User: The target is a hemerythrin family protein from Betaproteobacteria: MALQWRNALGVGNEMIDNDHKKLFALINEVEVALSGDNPVAEALVAIDGLATYTQEHFFREESIMINLRYVKFDHHKNAHRQLIAQLDAAAAPVRQLRAAQARGEATMIPPEAKAALIALLRHWLLDHILKEDMRLKSLHLQNMKGPGSHDLCR

The starting binder is: DEEREAFKSGAKFFLQLLKAIYDTSGKDDENIDNYEEEFDSEEDFEEFKEANREVKEELEALKKSMKKAIKSFLKKLKDPGMLEKLKRLLKELQ

This is the structural model for those sequences.
Amino acid sequence: MALQWRNALGVGNEMIDNDHKKLFALINEVEVALSGDNPVAEALVAIDGLATYTQEHFFREESIMINLRYVKFDHHKNAHRQLIAQLDAAAAPVRQLRAAQARGEATMIPPEAKAALIALLRHWLLDHILKEDMRLKSLHLQNMKGPGSHDLCR
Amino acid sequence: DEEREAFKSGAKFFLQLLKAIYDTSGKDDENIDNYEEEFDSEEDFEEFKEANREVKEELEALKKSMKKAIKSFLKKLKDPGMLEKLKRLLKELQ
Repeated sequence: MALQWRNALGVGNEMIDNDHKKLFALINEVEVALSGDNPVAEALVAIDGLATYTQEHFFREESIMINLRYVKFDHHKNAHRQLIAQLDAAAAPVRQLRAAQARGEATMIPPEAKAALIALLRHWLLDHILKEDMRLKSLHLQNMKGPGSHDLCR
Repeated sequence: DEEREAFKSGAKFFLQLLKAIYDTSGKDDENIDNYEEEFDSEEDFEEFKEANREVKEELEALKKSMKKAIKSFLKKLKDPGMLEKLKRLLKELQ
């Protein structure tokens, strides 16, 4: 079941909210890949795309936090490192299957494991937004309303 | 044989994912109600809570399905070391 974007998930920064929408779409691409003709190879490509985009998204968030002198920056950056490690841990079994296939070994992905991987990725994204990114909501509003800026909520 | 090799790959895949799920969702979290002030309105907060609840319920249902699938794999797996690791993990997740 595809995860749907909801306006309540917004953190008040257009660039960051667009990143989150793209991350939702990338997670859905992993699900589609797992249902395809070459599920291990296609899922790995999709997961690598998700990982790359996640790193780019975290870089943008961290840049904003630095520019606005966010007092909890070190905590938030450490949370980003943990989230990258969690994503790598979820991807590792797919990489191992791909390597095994390249060696000519017999492999399988149990159907329940496919569903669990997607649910884990969805939980991973929502948990990050709730626990870390919503805390930046006032910071993002201040960034939009700085000197010479107009109010984006209008 | 090929069938045994495929079952070993599936069991390893299950073990790694189940551990990742446990590590991600096994901690005590703050009450989500503590986050209400981060939202522009009560309506937005309730909508976020519903989305979060749906994903958590899906994940919990899949934990149960995975435990059932692992038990089925245990009946077919002829690797005592892997069997003991899977049994221990299942007991820890009770």

Model: All structures and binding outcomes here are computed, with no measured affinities behind them.

User: Which direction does affinity move with the binder edit A69T?

Model: Upward, as predicted. Ala69, on the binder's third helix, only rests against target Glu112. Threonine adds a hydroxyl and hydrogen-bonds to that glutamate, as binder Ser65 now does too, which probably explains the gain. This becomes the parent, the best design so far, on which the next round builds.

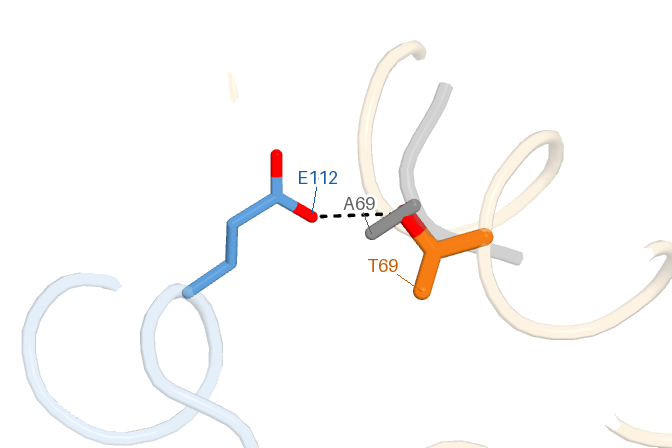
A69T beside target Glu112, with the old side chain gray, the new one orange and target residues blue. Throughout, dashed lines are the polar contacts of just the one model drawn; the description keeps to bonds found in a majority of the models.

User: Does the E38Y variant bind less or more avidly than the parent?

Model: About equally, by prediction. On the binder's second helix, either side chain lies against target Met134 and Arg135, while the backbone hydrogen-bonds to target Lys137. The ring finds no new partner, and the parent stays.

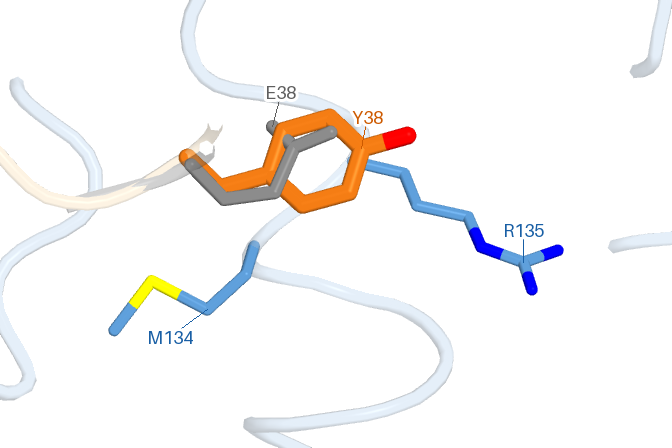
E38Y with target Met134 and Arg135.

User: Which binds more tightly, E2K+S9P+F14Y+I21K or the parent?

Model: The parent, by a wide predicted margin. The variant has no reliable pose, so I can only infer why. All these edits fall in the binder's first helix. Proline could distort it where Ser9 hydrogen-bonds to the backbone of target Met108, and lysine puts a charge where Ile21 meets nonpolar target Ala116 and Leu120.

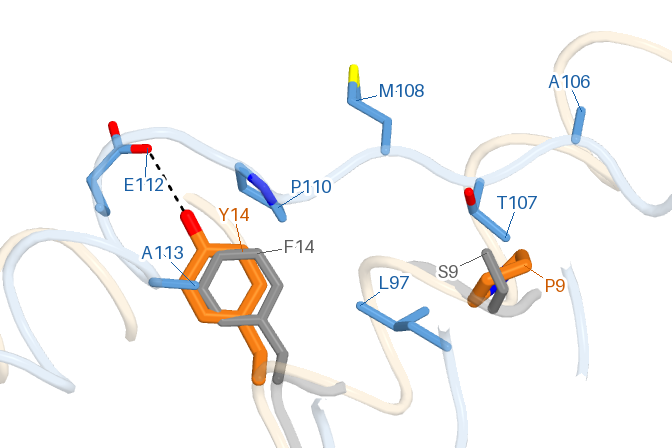
F14Y and S9P near target Thr107, Met108, Pro110, Glu112 and Ala113.

User: Where does affinity go with A6E+F14Y+A51H+L59F?

Model: Downward, in the prediction. Binder His51 gains a hydrogen bond to target Arg6, and Phe59 keeps the leucine's partners. However, binder Glu6 loses target Thr107, Tyr14 loses target Pro110, and Glu5 gives up its backbone bond to target Ala106. A looser hold on this target loop may be the cost, though no edit is isolated.

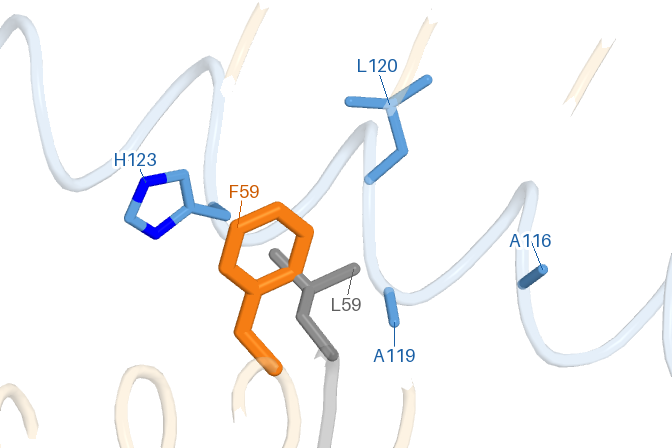
L59F among target Ala116, Ala119, Leu120 and His123.

User: Is binding less or more avid with E58F?

Model: Less avid, as modelled. The ring on the third helix touches target Ala119, just as glutamate does. Elsewhere, binder Ala20, Tyr35 and Phe39 lose target Ala89, Arg135 and Leu130 respectively, suggesting that the bulk shifts the fit.

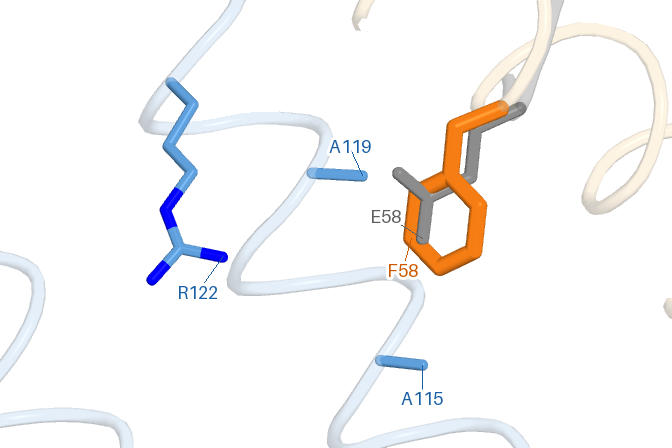
E58F near target Ala115, Ala119 and Arg122.

User: Compare G10D+A20L+T24D+I32V with the parent: which is tighter?

Model: The parent is predicted to be. Binder Leu20 reaches further, to target Ala90 and Leu120, and Asp24 trades threonine's packing for hydrogen bonds to target His123 and Trp124. Binder positions 10 and 32 keep their partners. Yet the first helix again loses contacts with target residues 105 to 107, which may outweigh the additions.

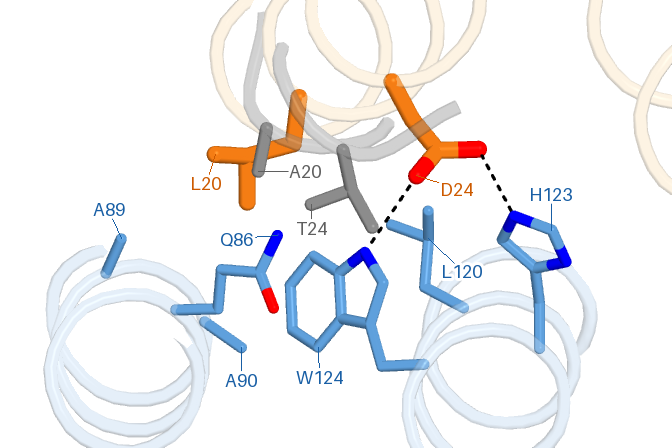
T24D and A20L with target Gln86, Ala89, Ala90, Leu120, His123 and Trp124.

User: Which way does F13W move affinity?

Model: Predicted affinity falls. Binder Phe13 sits in a hydrophobic patch of target Pro93, Val94, Leu97 and Ala113. Tryptophan keeps these and touches target Ile109, but binder Glu5 loses its bond to target Ala106. The larger ring may lever the start of the helix away.

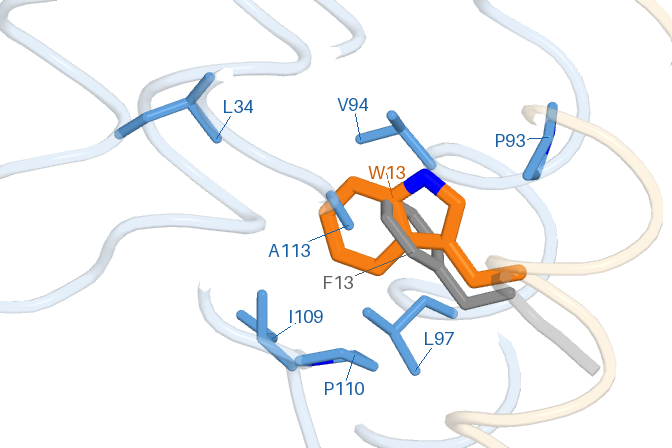
F13W among target Pro93, Val94, Leu97, Ile109 and Ala113.

User: Does T24S+K27S+F48I+N52L bind less or more avidly?

Model: More avidly, by prediction, making it the new parent. Binder Asn52 has no stable partner, whereas leucine packs against target Leu126 and Asp127. Binder Ile48 keeps target Leu9 and swaps phenylalanine's Leu126 and Leu130 for Arg6 and Ala8. Binder Ser24 hydrogen-bonds to target Trp124, and Ser27 makes a backbone bond with target Lys131. Together these apparently outweigh lost salt bridges to target Lys131 and Arg135.

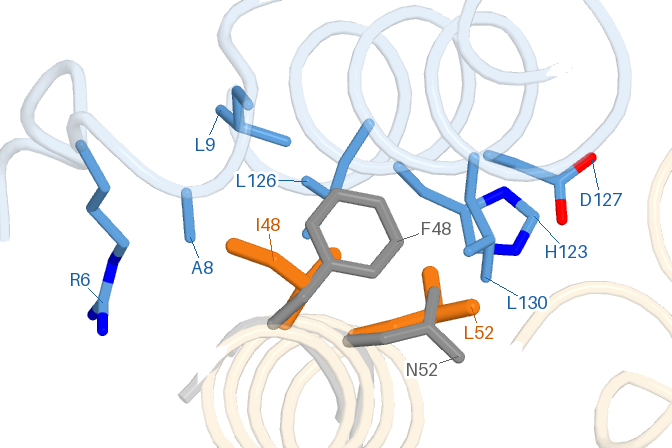
F48I and N52L with target Arg6, Ala8, Leu9, Leu126, Asp127 and Leu130.

User: Which is tighter, this parent or its E38Y variant?

Model: Neither; the predictions look equivalent. Tyrosine again reproduces glutamate's contacts with target Met134, Arg135 and Lys137, so the edit is not kept.

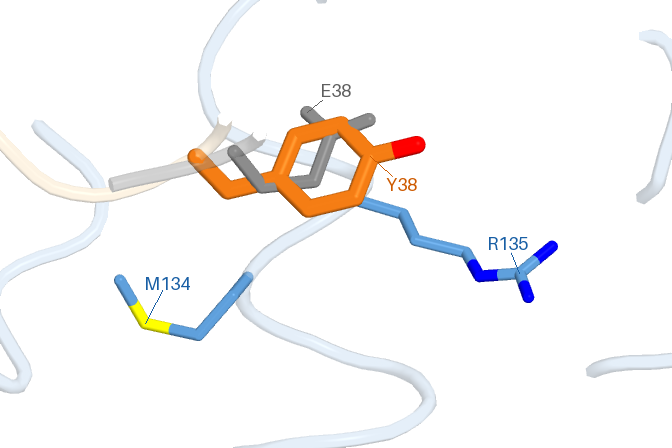
E38Y against target Met134 and Arg135.

User: Which direction does affinity take with E5Q+K12E+S25L+E38Y?

Model: Upward in the model, and all are carried forward. Binder Gln5 keeps the bond to target Ala106 while removing a negative charge beside target Glu105. That could help, but it is not isolated. Binder positions 12 and 25 show no stable target contact here, and Tyr38 retains glutamate's partners, so the cause is uncertain.

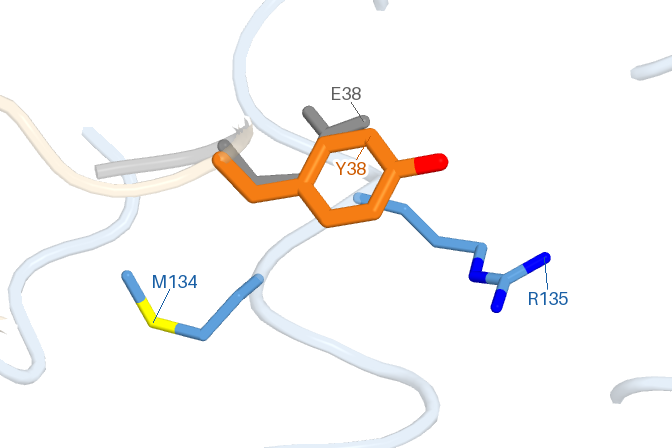
E38Y alongside target Met134 and Arg135.

User: Is F14M+Y22R a less or more avid binder?

Model: More avid, as computed, and it becomes the parent. Binder Met14 touches only target Pro110, giving up phenylalanine's Glu112 and Ala113, and position 22 has no lasting target contact. Binder Leu17 gains target Ala116 and Leu117, and Ala20 gains target Ala89, although Glu2 and Ala6 lose some loop contact. Flexible methionine may let the middle of the helix settle closer.

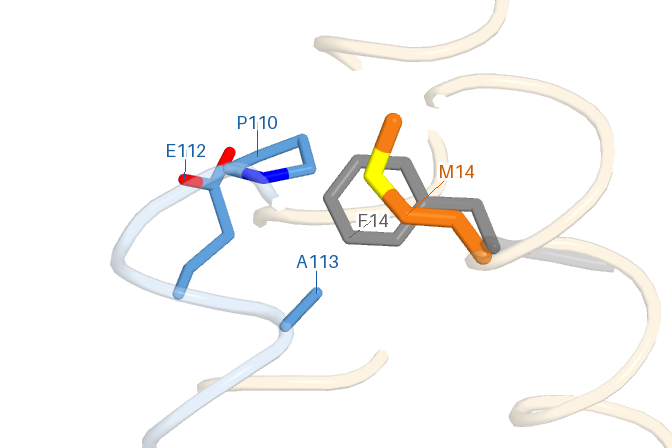
F14M with target Pro110, Glu112 and Ala113.

User: Between S24A+E47I+L52R+E54S and the parent, which binds more tightly?

Model: Neither is predicted to lead, so the parent stays. Binder Ile47 forfeits glutamate's salt bridge to target Arg6, while Arg52 forms one with target Asp127 but comes near the like charge of target Lys131. These may cancel. Binder Ala24 only grazes the target, and position 54 stays clear of it.

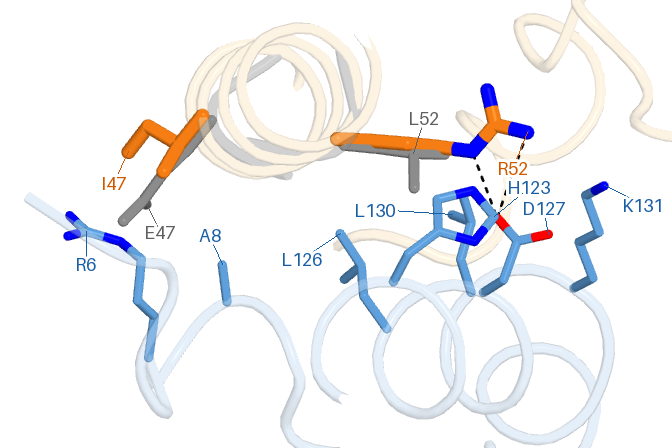
L52R and E47I with target Arg6, Leu126, Asp127 and Lys131.

User: How does affinity move with Y35Q+Y38V+F39M+M66R?

Model: Sharply downward, by prediction. The binder loses its aromatic cluster in and just after the second helix. Its Gln35 keeps the same partners, but Val38 loses the backbone bond to target Lys137, and Met39 loses target Leu130. Binder Arg66 abandons methionine's packing on target Ala113 and Ala116. Lost hydrophobic cover at either site could be responsible.

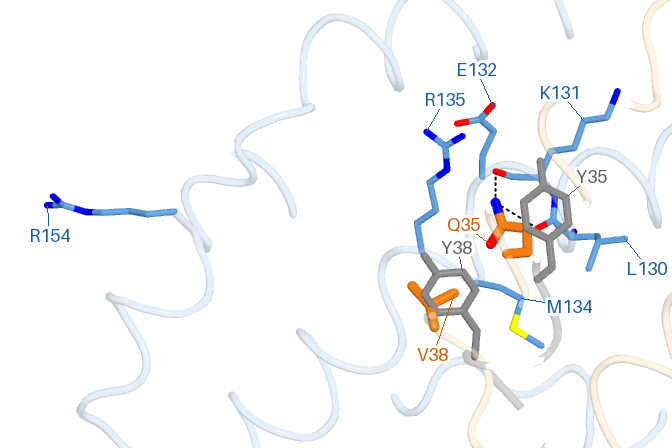
Y35Q and Y38V near target Leu130, Lys131, Met134 and Arg135.

User: Does I21R+D44L+K56L+L59P bind less or more avidly?

Model: Far less avidly, according to the prediction, and no trustworthy pose emerges. Binder Ile21 and Leu59 both cover target Leu120 in the parent. Arginine would bring charge to that nonpolar spot, and proline could kink the third helix. The other edits alter contacts with target Ala8 and His123, so the blame cannot be divided.

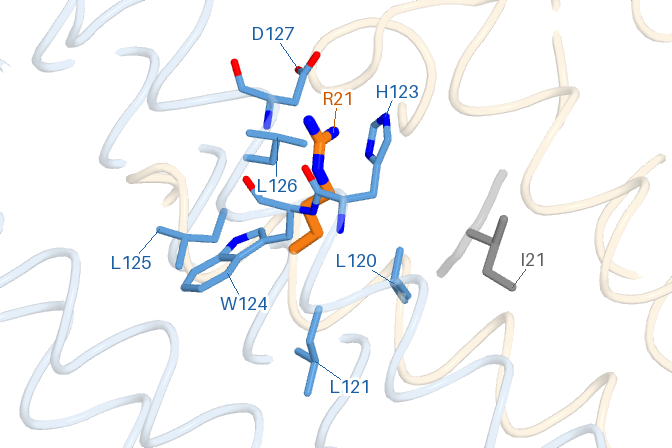
I21R laid onto the parent's pose, near target Leu120, His123 and Trp124.

User: Which is tighter, Q5E+Q16M+D28S+L62N or the parent?

Model: They are computed to be about level, and the parent stays. Binder Met16 trades a hydrogen bond to target Gln96 for broader packing, Asn62 loses target Glu112, and Ser28 loses a salt bridge to target Lys131. Binder Glu5 keeps glutamine's contacts, which cautions against crediting Gln5 for the earlier gain.

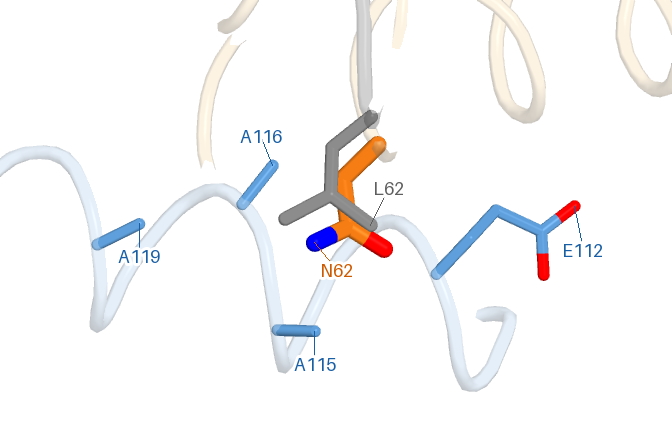
L62N with target Glu112, Ala115 and Ala116.

User: Where does D28S alone take affinity?

Model: Nowhere; the prediction stays put. Binder Asp28, in a loop, pairs with target Lys131 but lies near the negative target Asp127. Serine removes both attraction and repulsion, which plausibly balance. The parent stays.

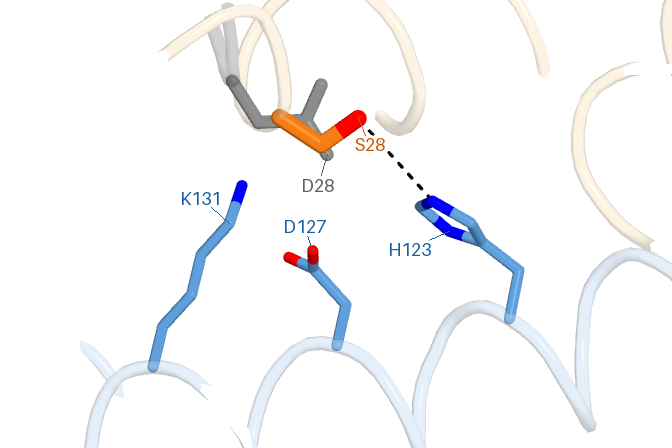
D28S near target His123, Asp127 and Lys131.

User: Which design is best overall, and what does this target want?

Model: The best carries A69T, T24S+K27S+F48I+N52L, E5Q+K12E+S25L+E38Y and F14M+Y22R, and is predicted to bind far better than the start: DEERQAFKSGAEFMLQLLKAIRDSLGSDDENIDNYEEYFDSEEDFEEIKEALREVKEELEALKKSMKKTIKSFLKKLKDPGMLEKLKRLLKELQ

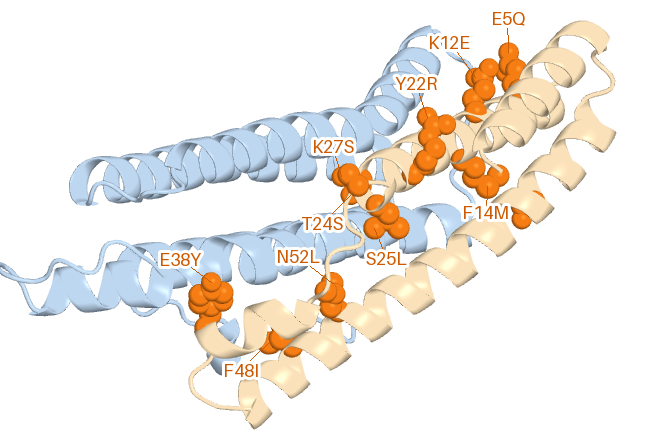
The final complex, with the target pale blue, the binder pale orange and side chains that differ from the start as orange spheres.

The predictions favor a broad hydrophobic face. Binder Phe13 fills the patch around target Val94 and Leu97, and binder Met14, Leu17, Ile21, Leu59 and Met66 cover the target from Pro110 to Leu120. Binder Ile48 meets target Leu9, while binder Tyr35 and Phe39 cover target Leu130.

At the edges, they favor a small hydroxyl side chain at binder position 69 for target Glu112, and retaining the bonds from binder positions 5 and 9 to the target's loop backbone. Salt bridges look negotiable: binder position 28 accepts aspartate or serine, and 52 tolerates leucine or arginine.

They disfavor tryptophan at binder position 13 and phenylalanine at 58. On the less certain evidence of grouped edits, they also argue against helix prolines, positive charge at 21 or 66, and stripping away the aromatic cluster.